A phenylalanine is the only aromatic residue at this site on a bacterial DUF86 domain-containing protein, a mostly helical surface of aliphatic, polar and charged side chains. The binder is a 69-residue minibinder. All structures and outcomes described here are computed predictions, and none comes from an assay.

Target sequence: MSTQDKDISIYFKHIKDSCNRIGRFIRGVSYSKLLGDELIQNAVIRQLEVIGEATRQIPQEVRAKYKQVNWDDIVGMRDKLVHDYIGVDLEVVWKASTTDVPILRKLILKILKEDFI

Starting binder sequence: SLEDLLAILDRERDRFDLAFMRYQELVDRTGDEGSPPAQRLRRQLYAIFLIRRALERVVRERERREARQ

The starting binder, initially the best design so far, cannot be placed reliably on the target.

## Design 1

With L to V at position 9 and E to D at position 63, the variant is predicted to perform on par with the starting binder. These substitutions shorten a side chain in each helix without changing its character. The binding mode remains undefined, and neither is kept.

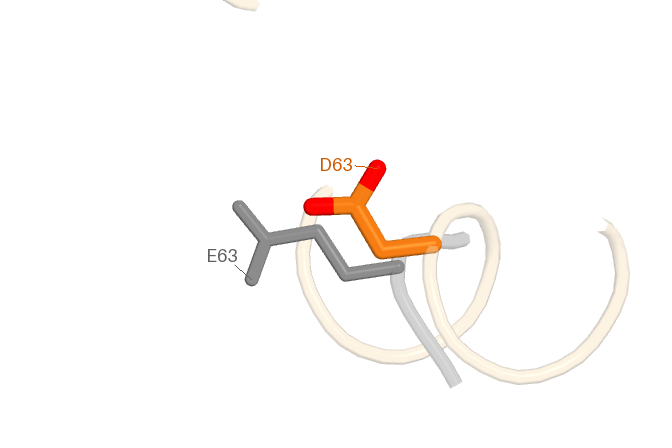
E to D at position 63, with no target residue near enough to draw; close-ups show old side chains in gray, new ones in orange and target residues in blue. The close-ups each come from a single predicted structure, whose polar contacts are dashed; some don't hold up in repeat predictions, and the text doesn't count them.

## Design 2

Modeling suggests that, upon substituting L to F at position 45 and E to Q at position 56, the binder loses affinity. Its second helix gains an aromatic ring and loses a negative charge, but there is still no dependable pose to explain the decline. Both are discarded.

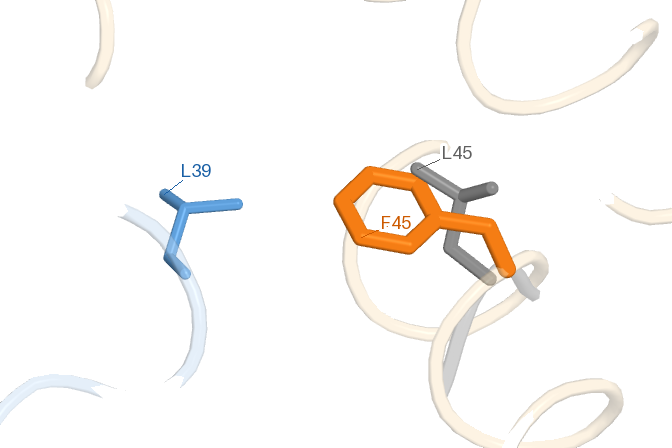
L to F at position 45, overlaid in the new pose beside target L39.

## Design 3

Versus the starting binder, E to D at position 33 with R to E at position 52 is predicted to bind better. A defined pose emerges, in which binder E52, on the second helix, hydrogen bonds to target N42. Binder D33, in the loop, has no lasting contact. The charge reversal may suit a surface bearing several arginines, though neither substitution is tested alone. This becomes the best design so far.

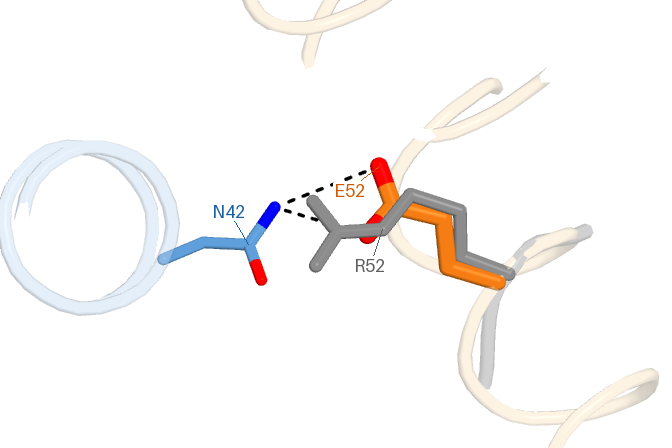
R to E at position 52, overlaid in the new pose beside target N42.

## Design 4

Here F to N at position 20 with L to I at position 45 sharply lowers predicted binding. Binder F20, on the first helix, lies against target F25, L39, I40 and A43, and binder L45 also touches L39. The variant cannot be placed reliably, plausibly because a small amide is a poor cover for this hydrophobic patch, although isoleucine may contribute. Both are dropped.

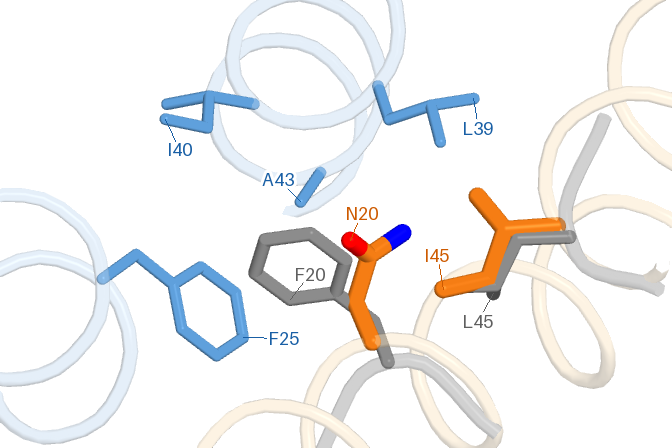
F to N at position 20 and L to I at position 45, overlaid on the earlier pose with target F25, L39, I40 and A43.

## Design 5

With R to W at position 13, predicted binding suffers. Binder R13, on the first helix, rests against target R46 despite their shared charge, and with tryptophan the pose becomes uncertain. A rigid, bulky ring may fit less readily here than a flexible chain. R13 stays.

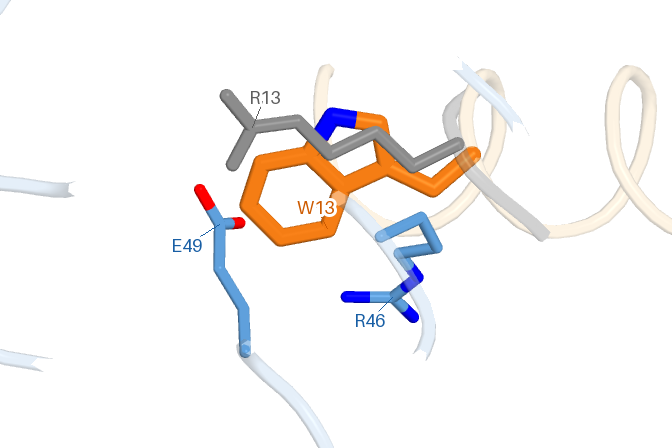
R to W at position 13, overlaid on the earlier pose with target R46 and E49.

## Design 6

Modeling places L to I at position 45 with R to N at position 57 level with the best design so far. The pose shifts, but binder I45 meets target L39 as leucine did. Binder N57 grazes target R46, whereas R57 had no stable partner. This tolerance of isoleucine points to position 20 as the likelier problem in design 4. Neither substitution is kept.

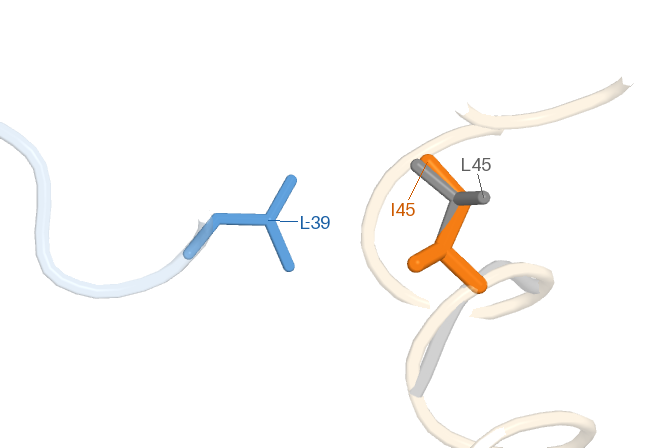
L to I at position 45, overlaid in the new pose beside target L39.

## Design 7

The variant with F to Y at position 16 and E to T at position 56 is predicted to perform on par with the best design so far. Binder F16, on the first helix, contacts target L39, N42 and A43, while Y16 lies against A43 and R46. Binder T56 only brushes target E53. Elsewhere, binder E52 gains contact with target R46, but binder R60 nears the like-charged target R78. These changes may offset one another, and the pair is not retained.

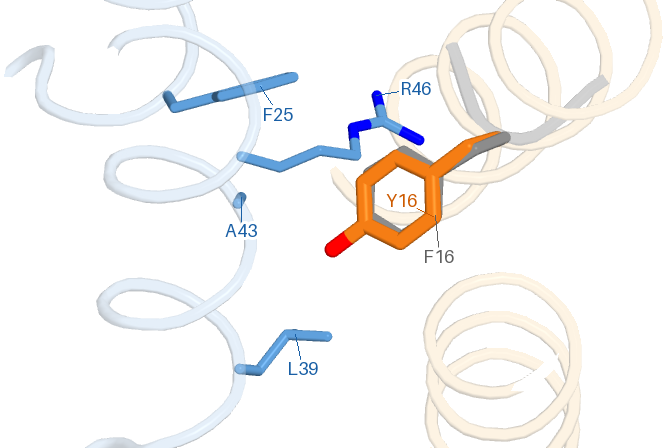
F to Y at position 16, overlaid in the new pose with target F25, L39, A43 and R46.

## Design 8

Modeling suggests that, upon substituting F to V at position 20 and E to Q at position 52, the binder loses much of its affinity. No reliable pose remains. Valine is probably too short to span the patch around target F25, and glutamine removes the charge from a hydrogen-bond partner of target N42. Either could matter, and both are discarded.

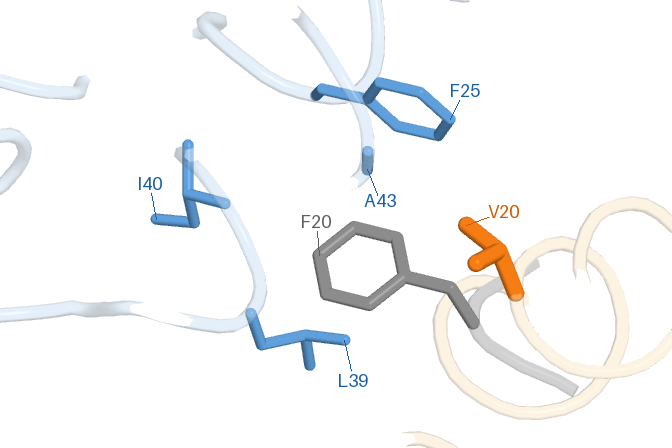
F to V at position 20, with target F25, L39, I40 and A43.

## Design 9

Versus the best design so far, F to Y at position 16 with R to F at position 42 is predicted to bind far worse. Binder R42, on the second helix, forms a salt bridge with target D37 and leans on L39. Phenylalanine cannot supply that charge, and the pose becomes undefined. Since Y16 is tolerated in design 7, losing R42 is the likelier cause. Neither is kept.

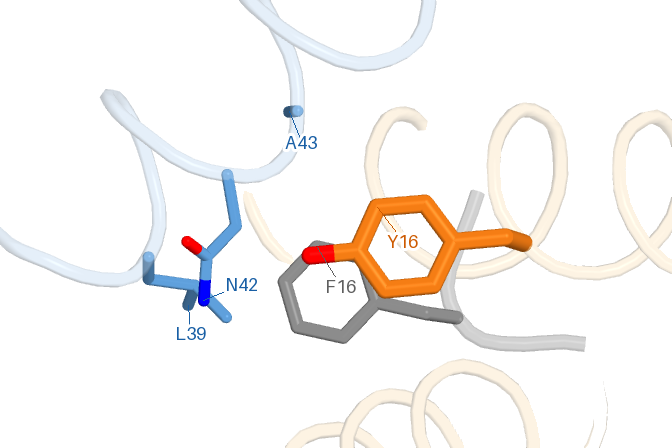
F to Y at position 16, with target L39, N42 and A43.

## Design 10

Here Q to K at position 24 greatly raises predicted binding. Binder Q24, on the first helix, touches target F25 and hydrogen bonds to the backbone of target R24. Lysine lies along both residues and bonds instead to the backbone of target R27, in the adjoining loop. Its long hydrocarbon stem and terminal amine appear to offer both packing and reach to a backbone carbonyl. This becomes the best design so far.

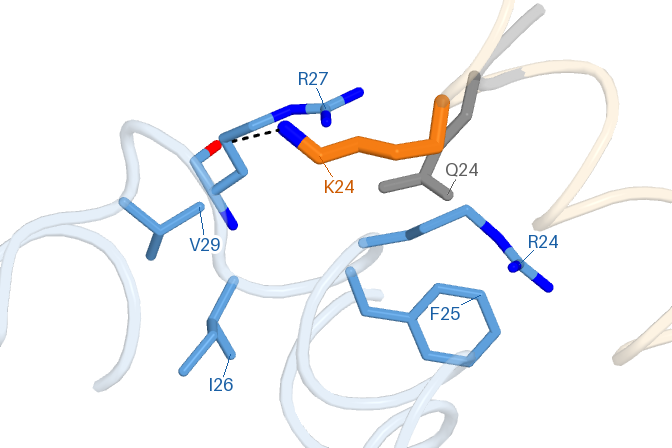
Q to K at position 24, with target R24, F25, I26, R27 and V29.

## Design 11

With F to L at position 20 and R to H at position 53, predicted binding suffers badly. Leucine remains hydrophobic but lacks the flat ring that covers the patch around target F25. Histidine may be too short to preserve the hydrogen bond from binder R53 to target N42. The pose is no longer dependable, the two effects cannot be separated, and both substitutions are dropped.

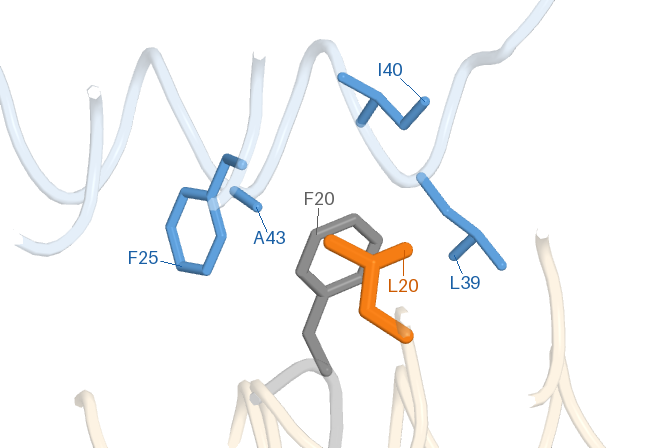
F to L at position 20, with target F25, L39, I40 and A43.

## Design 12

Modeling places R to L at position 13 with F to L at position 16 below the best design so far. In a shifted pose, binder L13 leaves target R46 for V50, and L16 only skims R46 and Q47, giving up the contacts with L39, N42 and A43. Binder D14 and D17 gain salt bridges to target R21 and R24, respectively. However, binder D17 loses target Q47, binder K24 loses its packing against target R24, and binder R42 loses target D37. The new charge pairs apparently fail to compensate, and neither substitution is kept.

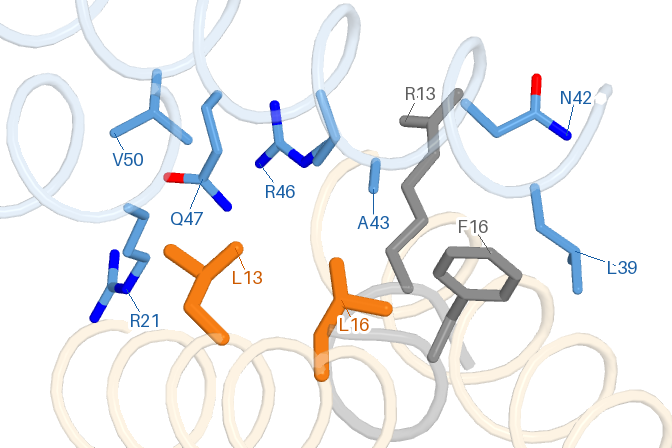
R to L at position 13 and F to L at position 16, with target residues including L39, R46, Q47 and V50.

## Design 13

The variant with F to L at position 16 and F to V at position 20 is predicted to perform far worse than the best design so far. These rings sit one helical turn apart and share target L39 and A43. Shrinking both probably leaves too little hydrophobic contact to hold the helix, and no clear pose is found. Both phenylalanines stay.

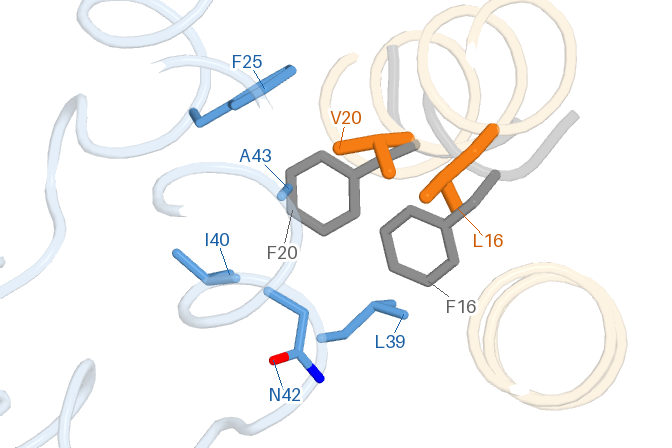
F to L at position 16 and F to V at position 20, with target F25, L39, I40, N42 and A43.

## Design 14

Modeling suggests that, upon substituting D to E at position 17 and E to R at position 63, the binder gains affinity. Binder D17, on the first helix, forms a salt bridge with target R46 and a hydrogen bond with Q47. The longer E17 keeps Q47 but pairs with target R21, also packing against it. Position 63 has no stable contact either way, so E17 is the likelier contributor, though it is not isolated. This becomes the best design so far.

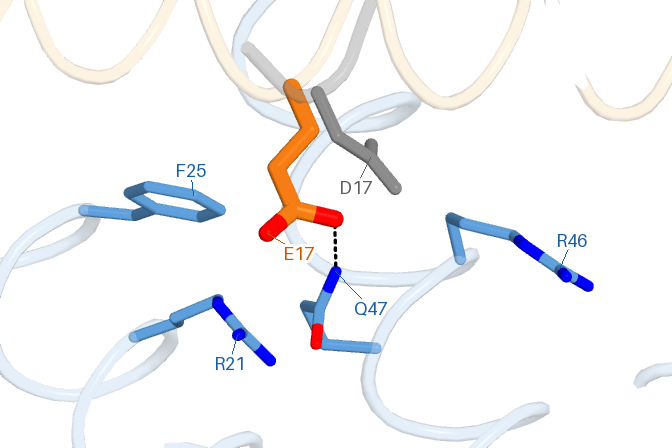
D to E at position 17, with target R21, F25, R46 and Q47.

## Design 15

Versus the best design so far, L to G at position 45 with Y to F at position 46 is predicted to bind far worse. Both original second-helix residues contact target L39. Binder G45 scarcely reaches it, while F46 touches L39 and E38. As the pose shifts, binder Y23 gains target D37 and L39, and binder E17 gains F25 but loses Q47. Binder F49 also leaves target E38 and L39. Glycine removes packing and tends to destabilize helices, making it a plausible cause. Both are discarded.

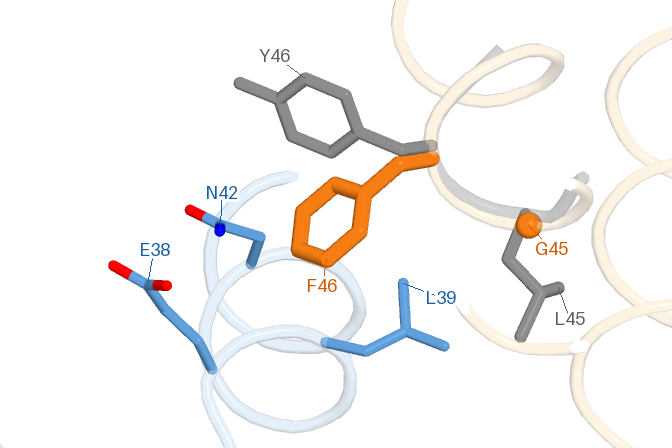
L to G at position 45 and Y to F at position 46, overlaid in the new pose with target E38, L39 and N42.

## Design 16

Here F to V at position 20 with E to L at position 66 sharply lowers predicted binding. Binder E66, near the C terminus, has no lasting target contact, so the uncertain pose more likely reflects removing the F20 ring from the hydrophobic patch. Neither is kept.

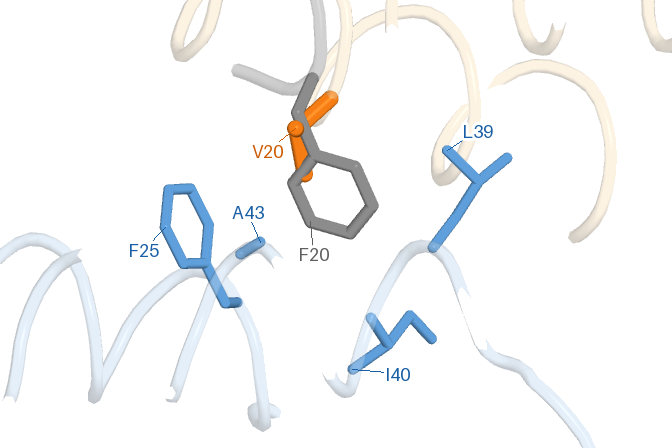
F to V at position 20, with target F25, L39, I40 and A43.

## Design 17

With F to Q at position 16, predicted binding suffers severely. Binder Q16 hydrogen bonds to target N42 but gives up the ring's packing against L39, N42 and A43. One polar bond seems a poor exchange for that coverage, and F16 stays.

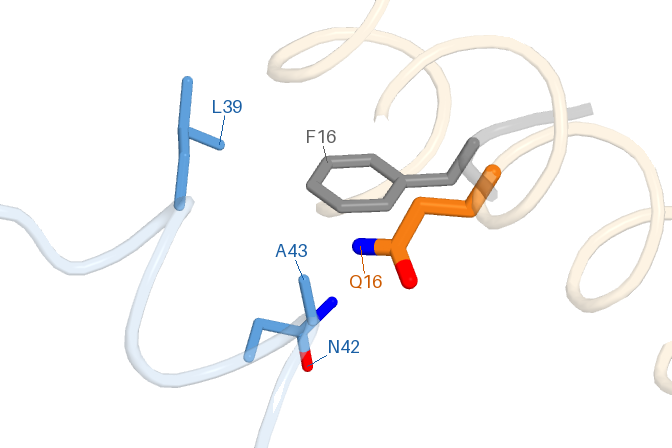
F to Q at position 16, with target L39, N42 and A43.

## Design 18

Modeling places D to H at position 10 with F to Q at position 16 far below the best design so far. Binder H10 loses the slight contact that D10 makes with target R46. Binder Q16 again bonds to target N42, while binder E52 loses its own bond there. Design 17 suggests that Q16 suffices to explain the decline. Both are dropped.

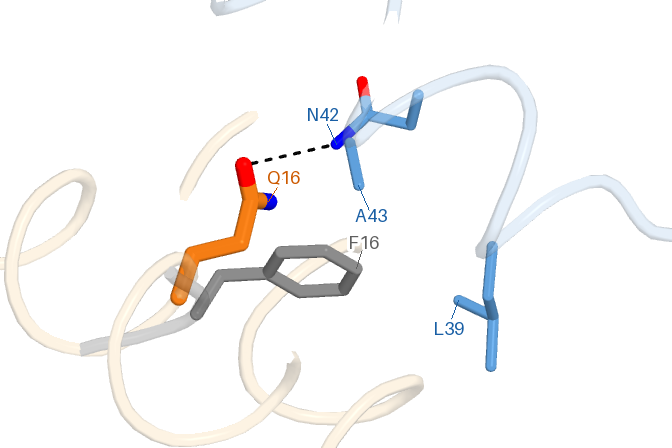
F to Q at position 16, with target L39, N42 and A43.

## The overall best design

Design 14 is the overall best, with a well-defined modeled interface and far better predicted binding than the start. It carries E to R at position 63, D to E at 17, Q to K at 24, E to D at 33 and R to E at 52.

Final binder sequence: SLEDLLAILDRERDRFELAFMRYKELVDRTGDDGSPPAQRLRRQLYAIFLIERALERVVRERRRREARQ

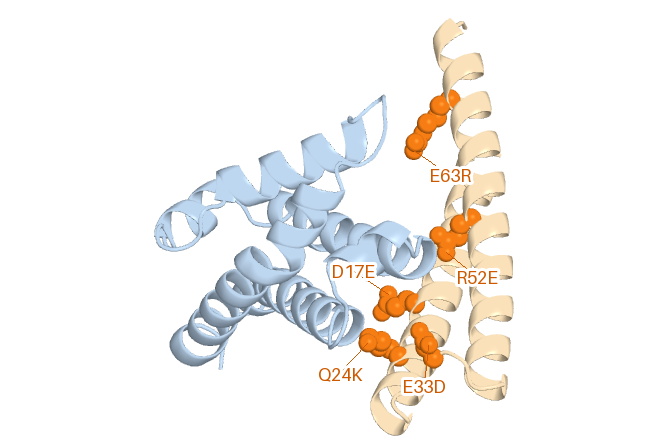
The final complex, with the target pale blue, the binder pale orange and side chains that differ from the start as orange spheres.

## What the target favors

The predictions favor a hydrophobic center covering target F25, L39, I40 and A43. Binder F20 and F16 supply aromatic rings, with tyrosine tolerated at 16 in one setting. Binder M21 adds contact with F25, while L45, Y46 and F49 surround L39, and isoleucine appears acceptable at 45.

Around this center, the predictions favor long polar side chains. Binder K24 reaches the backbone of target R27 and gives the clearest gain from a single substitution. Binder E17 pairs with target R21 and Q47, binder R42 with target D37, and binder E52 and R53 with target N42. In the final model, binder D28 and D33 also form salt bridges with target R27 and K33, respectively.

The predictions disfavor glutamine at binder position 16 and tryptophan at 13. Smaller side chains at 20, leucine at 16, phenylalanine at 42 and glycine at 45 also seem best avoided, although each appears only alongside another substitution.